Nanobody substitutions at a surface of the chaperone DnaJ

The target, molecular chaperone DnaJ from Betaproteobacteria (possibly a single domain of it): MSQQTAQGYRVACPRCAGTGRVDRHANVRGGVCFACGGSGYRVQKTAPAAPARRFAVSACARRTGELVSPVFWLMAKTERAALTKARAQISKGTGYDPATVTVQPSN

The starting nanobody (VHH): QVQLVESGGGLVQPGRSLRLSCAASGYSVSFLEMAWYRQAPGKQRELVASISSYGRPEYADSVKGRFTISRDNGKNTVYLQMNSLKPEDTAVYYCNVGLGYYWGQGTQVTVSS

Folding the sequences together gives this model.
């Protein structure tokens, strides 16, 4: 999770995952995370990149026209990127019609 | 050519378990992804679970934690262990190999009280 501040963006410290503590350091300075000094965050100048998320891909079978929803899942940062990847994958000689490809977010 | 034969379907009460199997013949599936789809009456066929050639599984959200896909390349077979079955899981389950290239004929799973 990030927050914009006057000094940049606060992001969770990767060493301690935002807690400020590392259990294997419990006998040293009370388990304080040395990477962030116990704060749980670091500051960076640029916004953190958006994480990729899973998309469900749907398409119609060429032989029957039957919709399969979904055919497969893929990871992408945006719906536009997901659609481009899905069409490319479908075009590699699958049994599905690339013109019918749709995508939607999936958990 | 390649033939896929599903088995293990049946009628069960909610909360019970079933194990589906799909045996492939005529071609080795070791380097192909394998998957289970299902289709309930009046609905689109949907992907339930897939497993890569290296054994990495993926699941539909509706079955995560209840279903487990696995493969045995020595037996040229993919499995679906279905636990805690619900009426919503009622469907014909289809085996698929090669992202739509090879399909089985389907096996009926009915979950009814």
């Amino acid at each position: 999770m990030s927050q914009q501040t006057a000094q940049g963006y606060r992001v969770a410290c990767p060493r301690c995952a935002g807690t400020g503590r590392v259990d294997r350091h419990a006998n040293v300075r009370g388990g304080v995370c040395f990477a962030c000094g116990g704060s749980g965050y670091r500051v960076q100048k640029t916004a953190p990149a958006a994480p990729a998320r899973r998309f469900a891909v749907s398409a119609c079978a060429r032989r029957t026209g039957e919709l399969v929803s979904p055919v497969f899942w893929l990871m992408a940062k945006t719906e536009r990127a997901a659609l481009t990847k899905a069409r490319a994958q479908i075009s590699k000689g699958t049994g599905y019609d690339p013109a019918t490809v749709t995508v939607q977010p999936s958990n | 050519q390649v033939q896929l034969v599903e088995s293990g379907g049946g009628l069960v009460q909610p909360g019970r378990s079933l194990r589906l199997s799909c045996a492939a013949s005529g071609y080795s599936v070791s380097f192909l992804e394998m998957a289970w789809y299902r289709q309930a009456p009046g609905k689109q066929r949907e992907l339930v679970a897939s497993i890569s050639s290296y054994g990495r599984p993926e699941y539909a959200d509706s079955v995560k934690g209840r279903f487990t896909i696995s493969r045995d390349n020595g037996k040229n077979t993919v499995y679906l262990q279905m636990n805690s079955l619900k009426p919503e899981d009622t469907a014909v389950y289809y085996c698929n190999v090669g992202l739509g290239y090879y399909w089985g004929q389907g096996t009926q799973v009915t979950v009814s009280s």

The site centred on target residues Glu66 to Trp73, a largely hydrophobic run of strand and loop, together with Arg54, Asn107 and the region from Gln89 to Tyr96. Nanobody framework residues Tyr37, Arg45 and Leu47 lay along the hydrophobic run. In CDR2, Glu58 formed a salt bridge with target Arg54 and rested against Trp73. In CDR3, Leu99 met target Phe72, Gln89 and Thr94, while Tyr101 lay against Gly93 and Thr94. Residues are numbered sequentially along each chain, not by an antibody scheme.

All structures and binding effects described here were computed, not measured. Each round altered the best design up to that point, called the parent, and was compared with it.

Round 1. Changing nanobody Leu99 to Pro and Tyr101 to Ile was predicted to diminish binding sharply. The variant could not be placed reliably on the target. In the parent, these CDR3 residues covered target Phe72 and the Gly93 loop, where Tyr101 also made a hydrogen bond. Proline constrains the backbone and isoleucine has no hydroxyl, so either could have disturbed the fit. The starting design remained the parent.

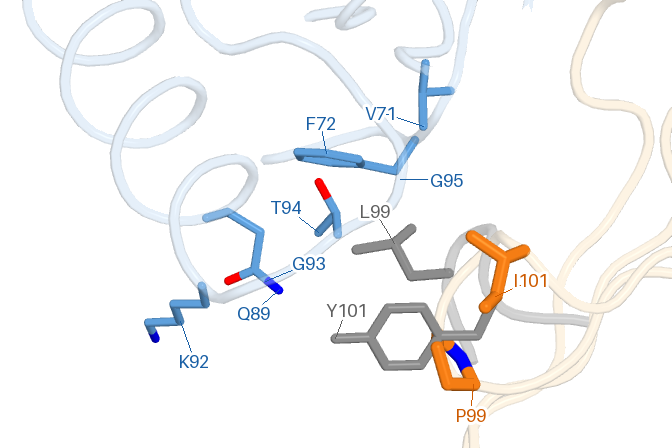
Leu99 to Pro and Tyr101 to Ile, overlaid on the parent's pose near target Phe72, Gln89 and Thr94, with old side chains gray, new ones orange and target residues blue. Only one of the repeated predictions is pictured each time, with dashes for its possible hydrogen bonds; the description keeps to bonds found in a majority of the models.

Round 2. Ser50 to Met with Tyr59 to Phe, both in CDR2, gave a far better predicted binder. Serine had only grazed target Trp73, whereas the longer, nonpolar methionine settled against its ring. Phe59 kept the backbone hydrogen bond to target Arg54, and nanobody Tyr101 gained contact with target Gly95. Better coverage of Trp73 is a plausible explanation, though neither substitution was tested alone. Both were carried forward.

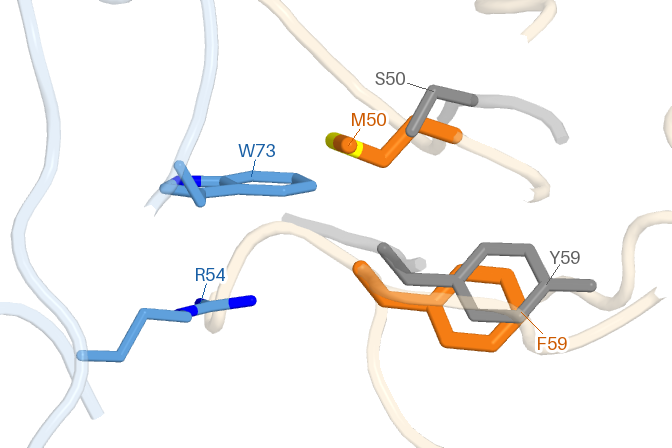
Ser50 to Met and Tyr59 to Phe beside target Arg54 and Trp73.

Round 3. Glu58 to Pro together with Tyr101 to Arg was strongly disfavored by the calculation. No dependable binding arrangement emerged. Proline could not reproduce the salt bridge to target Arg54, and arginine put a flexible, charged chain where a ring had lain against target Thr94 and Gly95. Either change may have been responsible, and both were dropped.

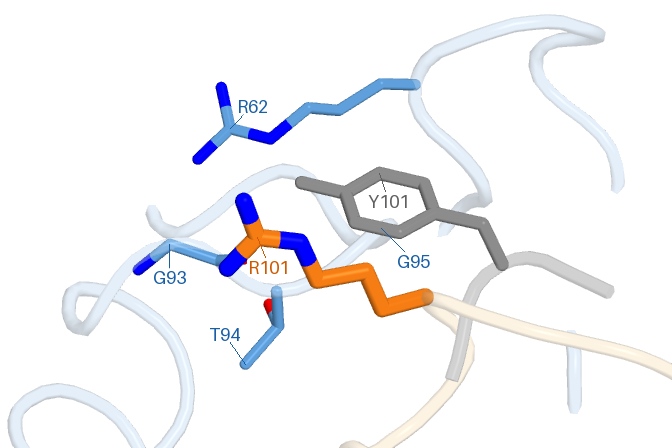
Tyr101 to Arg near target Arg62, Gly93, Thr94 and Gly95.

Round 4. Leu99 to Ile, in CDR3, was predicted to strengthen binding. Isoleucine held on to target Phe72 but gave up leucine's contact with Thr94, while nearby nanobody Tyr101 gained contact with target Tyr96. The two side chains are equally large but branch at different points, so the benefit may have come from a subtle reseating of the loop. This variant became the parent.

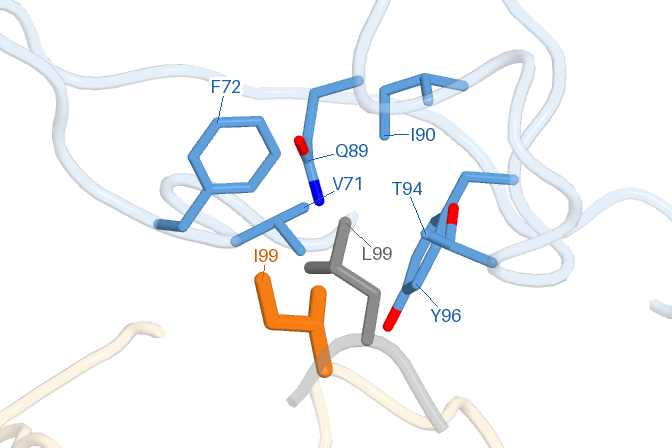
Leu99 to Ile among target Val71, Phe72, Gln89, Thr94 and Tyr96.

Round 5. Replacing both Tyr101 and Tyr102 with Trp was expected to hurt considerably. Tyr101 had nestled against target Thr94, Gly95 and Tyr96, but tryptophan only brushed Lys92 and Gly93. Position 102 made no lasting contact with the target before or after. The larger ring at 101 may have fitted poorly, although an indirect effect from 102 could not be excluded. The parent was kept.

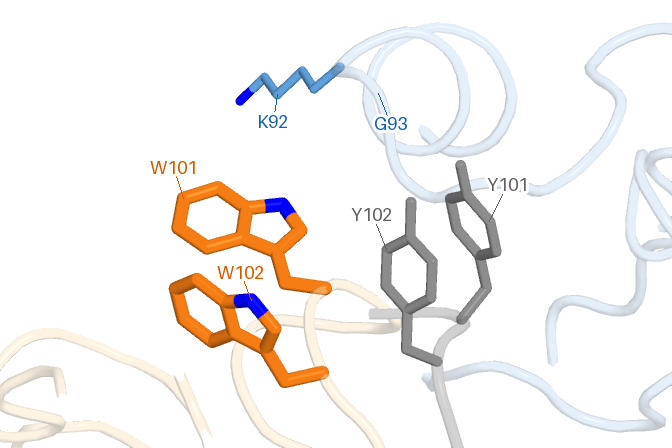
Tyr101 to Trp and Tyr102 to Trp near target Lys92 and Gly93, with the parent overlaid on the new pose.

Round 6. Returning Ile99 to Leu while changing Tyr101 to Arg produced a much poorer predicted binder. Leu99 touched target Phe72, Gln89 and Thr94, but Arg101 left the tyrosine's site and scarcely reached Gly93. The salt bridge from nanobody Arg45 to target Glu66 also disappeared. Since earlier parents had carried leucine, arginine was the likelier source of so large a loss. Neither substitution was retained.

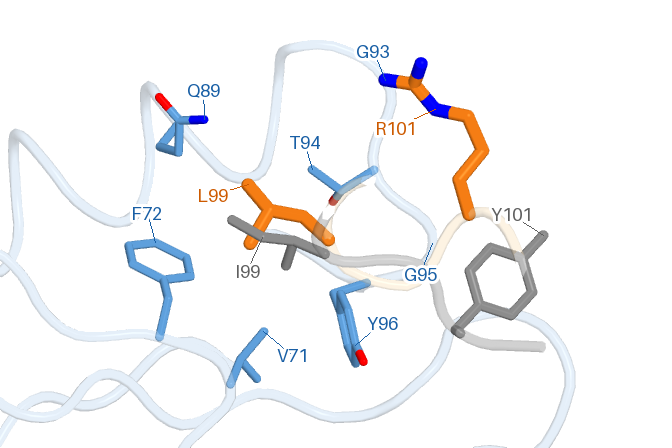
Ile99 to Leu and Tyr101 to Arg near target Phe72, Gln89 and Gly93 to Tyr96.

Round 7. The CDR2 pair Met50 to Val and Glu58 to Trp was predicted to weaken binding greatly. The position of the nanobody became uncertain. Both original residues had leaned on target Trp73. Valine may have been too short to replace methionine there, while tryptophan added bulk and removed the charge that paired with target Arg54. The parent stood.

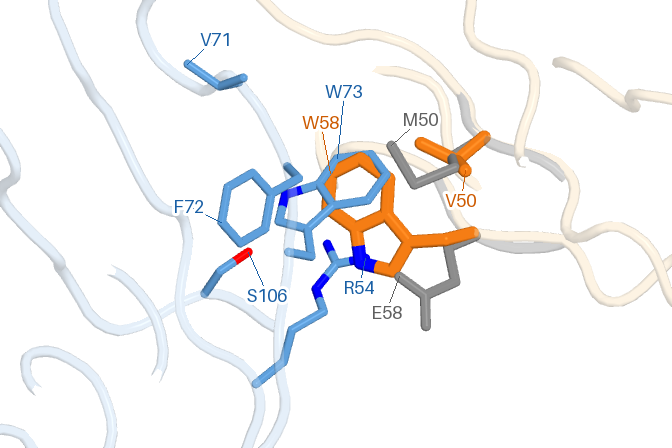
Met50 to Val and Glu58 to Trp, overlaid on the parent's pose near target Arg54, Phe72 and Trp73.

Round 8. The calculation heavily disfavored Glu58 to Leu combined with Gly100 to Trp. The nanobody shifted, and neither new residue held a stable contact. Gone were the links from Glu58 to target Arg54 and Trp73, and the backbone hydrogen bond from Gly100 to target Tyr96. Framework contacts with target Val68, Pro70 and Arg54 were lost too, so the disruption spread well beyond the substituted positions. The pair was discarded.

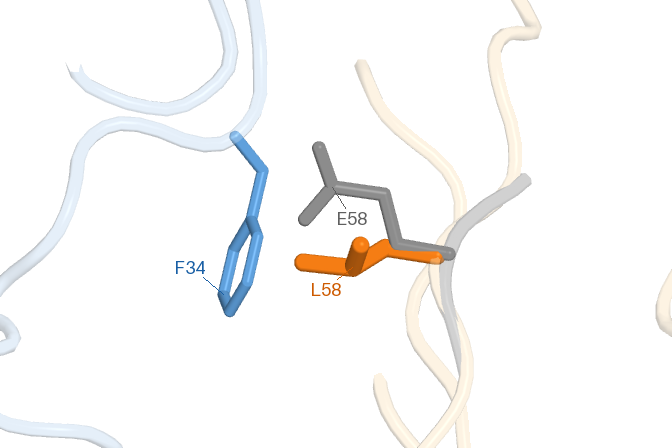
Glu58 to Leu with target Phe34, the parent overlaid on the new pose.

Round 9. Ile99 to Arg plus Gly100 to Pro, neighbours in CDR3, was expected to hurt binding badly. The modelling did not settle on a trustworthy complex. Arginine brought a charge to the residue facing hydrophobic target Phe72. Proline, which is rigid and lacks a backbone NH, might have prevented the hydrogen bond that glycine made to target Tyr96. The parent was unchanged.

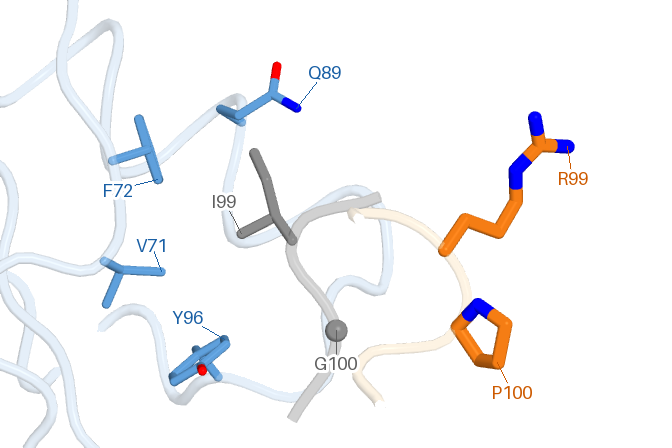
Ile99 to Arg and Gly100 to Pro, overlaid on the parent's pose near target Val71, Phe72, Gln89 and Tyr96.

Round 10. With Phe59 changed to Lys and Tyr101 to Trp, the nanobody was a far poorer predicted binder. Lys59 preserved the backbone hydrogen bond to target Arg54. As in round 5, Trp101 merely skimmed target Lys92 and Gly93, and this time nanobody Arg45 lost contact with target Val68. The repeated displacement suggested that tryptophan suited position 101 poorly, though lysine may have contributed. Both substitutions were set aside.

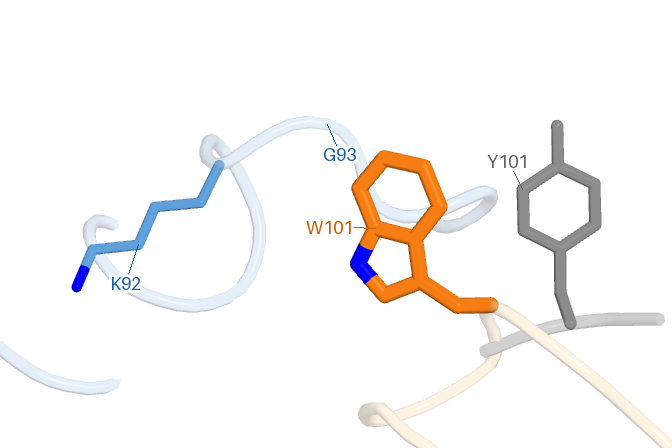
Tyr101 to Trp near target Lys92 and Gly93, with the parent overlaid on the new pose.

Round 11. Tyr101 to His, made alone, was predicted to diminish binding steeply. There was no reliable placement from which to read new contacts. Histidine is smaller and more polar than tyrosine and, in this parent, may not have replaced its contacts with target Thr94, Gly95 and Tyr96. Tyrosine stayed.

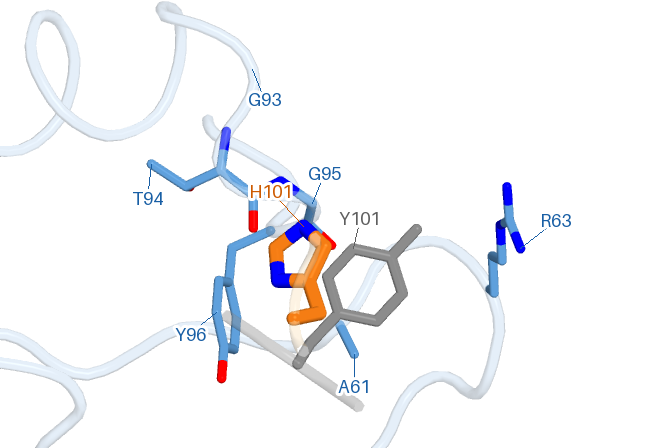
Tyr101 to His, overlaid on the parent's pose near target Ala61, Arg63 and Gly93 to Tyr96.

Round 12. Glu58 to Tyr with Tyr102 to Gln was predicted to weaken binding by a wide margin. The way the proteins met was again left unresolved. Because Tyr102 had no persistent contact with the target, suspicion fell on position 58, where a bulky ring replaced the partner of target Arg54. The pairing left this unproven, and the parent was retained.

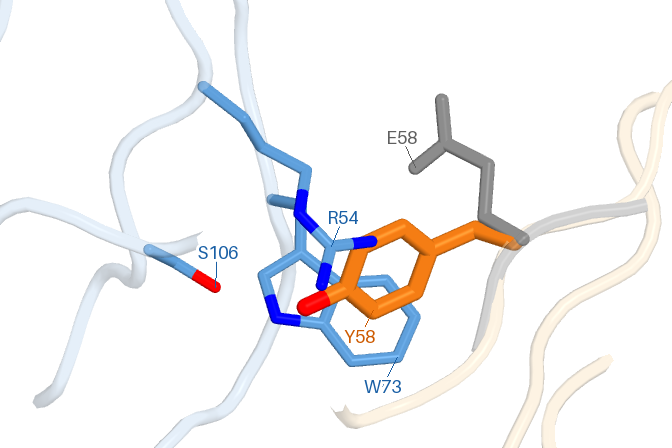
Glu58 to Tyr, overlaid on the parent's pose near target Arg54, Trp73 and Ser106.

Round 13. Trimming Glu58 to Gly and Ile99 to Ala was strongly disfavored in the calculation. The nanobody moved on the target. Gly58 lost the salt bridge to target Arg54 and hardly met Trp73, while Ala99 left Phe72 and made only glancing contact with Thr94 and Tyr96. These small residues probably left gaps beside both aromatic rings. Neither was kept.

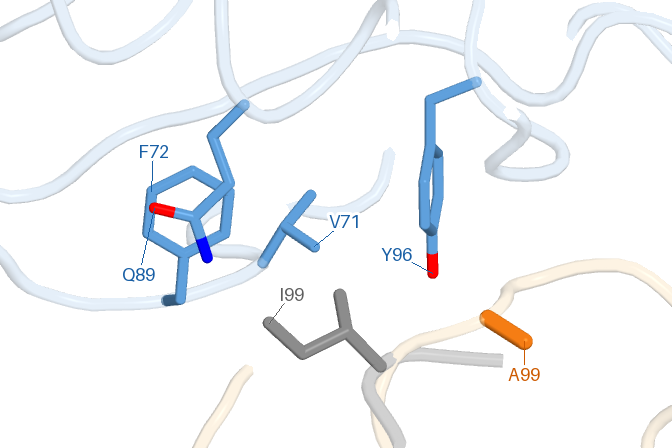
Ile99 to Ala near target Val71, Phe72, Gln89 and Tyr96.

Round 14. Phe59 to Trp alongside Tyr101 to Asp was expected to hurt substantially. Trp59 maintained the backbone hydrogen bond to target Arg54. Asp101 still lay against target Gly95 and Tyr96 and added a backbone hydrogen bond to Arg63, but lost Thr94. Nanobody Lys64 lost its hydrogen bond to target Asn107, while also moving away from the like charge of Arg54. These mixed changes did not clearly explain the size of the loss. The parent stayed in place.

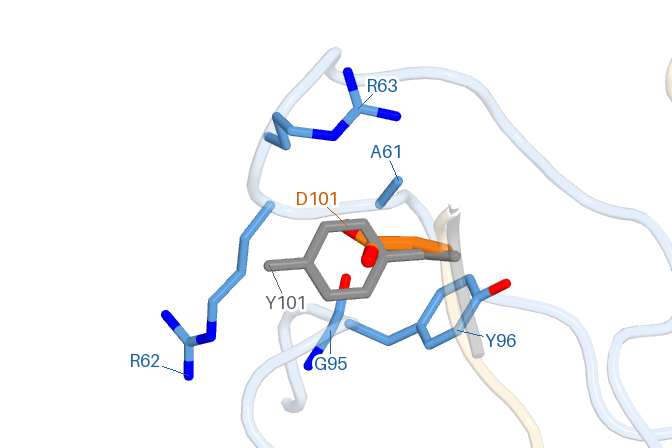
Tyr101 to Asp near target Ala61, Arg62, Arg63, Gly95 and Tyr96, with the parent overlaid on the new pose.

Round 15. The single substitution Ile99 to Tyr made a much poorer predicted binder. No convincing bound arrangement was found. Although aromatic rings can stack, the space beside target Phe72 appeared to suit a compact aliphatic side chain better than a long ring with a polar tip. Isoleucine was kept.

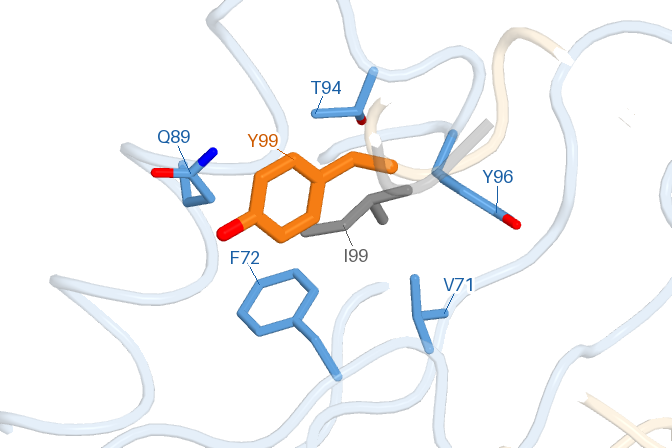
Ile99 to Tyr among target Val71, Phe72, Gln89, Thr94 and Tyr96.

Round 16. Phe59 to Pro, on its own, was predicted to diminish binding severely. The complex could not be modelled with any assurance. Tyrosine, phenylalanine, lysine and tryptophan at this CDR2 position had all made a backbone hydrogen bond to target Arg54. Proline may have distorted the main chain that supported this bond, and it was not adopted.

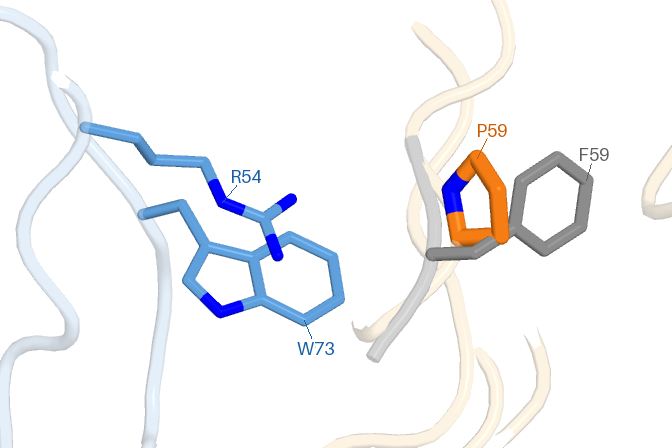
Phe59 to Pro, overlaid on the parent's pose near target Arg54 and Trp73.

Round 17. Glu58 to Tyr paired with Tyr101 to Leu was predicted to weaken binding markedly. In a shifted pose, Tyr58 lay against target Trp73, Leu74 and Met75, and nanobody Arg56 also reached Met75. However, the salt bridge from position 58 was gone and Leu101 only grazed target Gly93. Nanobody Tyr37 lost its packing against target Val68 and Val71, as did Gln44 against Leu67. The new contacts apparently could not repay those losses, and the parent was kept.

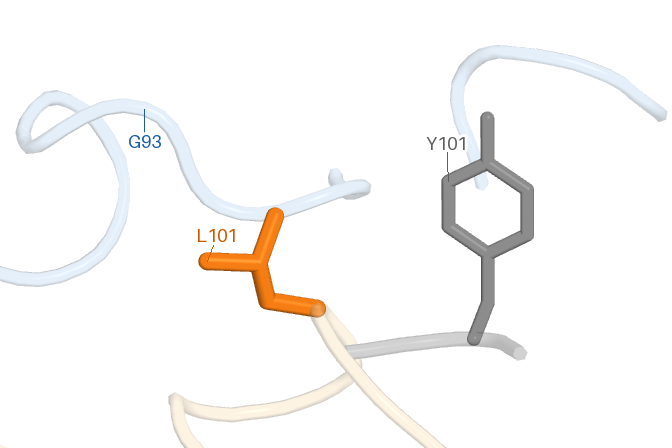
Tyr101 to Leu near target Gly93, with the parent overlaid on the new pose.

Round 18. Glu58 to Gln with Tyr101 to His was predicted to boost binding. Glutamine, similar in shape to glutamate but neutral, exchanged the salt bridge for a hydrogen bond to target Arg54 and stayed against Trp73. His101 kept contact with target Tyr96 and met Ala61 in place of Thr94 and Gly95. Histidine alone had been strongly disfavored in round 11, so its acceptance depended on Gln58, for reasons the contacts did not reveal. Glutamine was never tested beside Tyr101. The pair was carried forward.

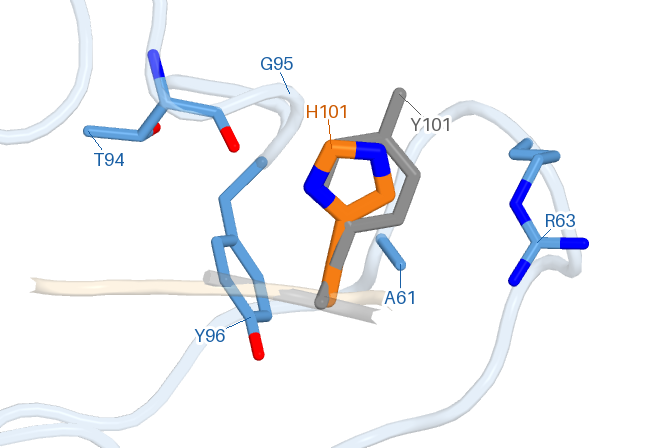
Tyr101 to His among target Ala61, Arg63, Thr94, Gly95 and Tyr96.

Round 19. Gln58 to Ile was expected to hurt a great deal. The nanobody no longer had a well-defined place on the target. Isoleucine is nonpolar and branches close to the backbone, so it could not reproduce glutamine's side-chain hydrogen bond to target Arg54 and may have sat awkwardly against Trp73. Glutamine was retained.

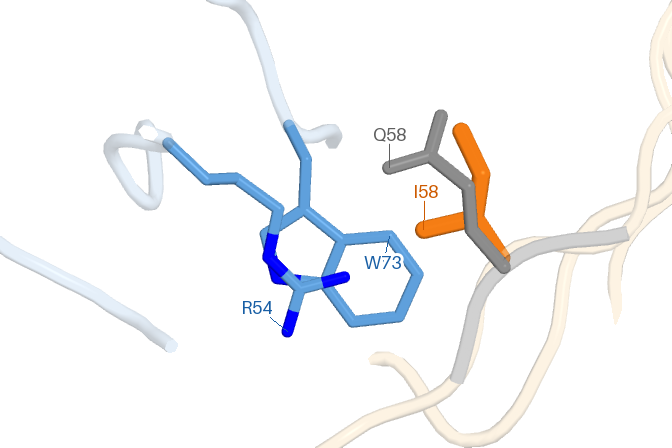
Gln58 to Ile, overlaid on the parent's pose near target Arg54 and Trp73.

The best design overall came from round 18 and carried Met50, Gln58, Phe59, Ile99 and His101. It was a far better predicted binder than the start, and its interface was modelled with confidence.

Its sequence: QVQLVESGGGLVQPGRSLRLSCAASGYSVSFLEMAWYRQAPGKQRELVAMISSYGRPQFADSVKGRFTISRDNGKNTVYLQMNSLKPEDTAVYYCNVGIGHYWGQGTQVTVSS

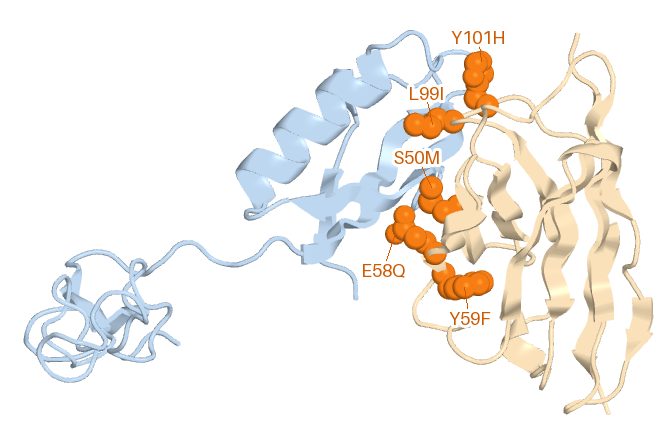
The whole final complex, with the target pale blue, the nanobody pale orange and side chains that differ from the start as orange spheres.

Against this target, the predictions favored preserving the framework's hold on the run from Glu66 to Trp73. Nanobody Tyr37, Gln44, Arg45 and Leu47 supplied packing, hydrogen bonds and a salt bridge there, while Ala60 met target Trp73 and Asp61 engaged target Arg54 and Asn107. None was substituted, so their importance was inferred from contacts.

In CDR2, the calculations favored a long, nonpolar methionine at 50 against target Trp73, introduced together with phenylalanine at 59, whose backbone bonded to target Arg54. Position 58 did best with glutamate or glutamine, slender polar residues able to reach Arg54 while lying against Trp73. Every variant with a hydrophobic, aromatic, glycine or proline residue at 58 fared poorly, though only isoleucine was tested alone.

In CDR3, the predictions favored a medium-sized aliphatic residue at 99, isoleucine over leucine. In the final model it touched target Phe72, Gln89, Thr94 and Tyr96. Glycine at 100 was best left in place, on the evidence of paired substitutions. Position 101 preferred a single ring against target Tyr96, either tyrosine or, only in company with Gln58, histidine. The changes to avoid were proline at 59, tyrosine at 99 and, judging from pairs, tryptophan, aliphatic or charged residues at 101, along with any that gained new contacts by pulling the framework off its site.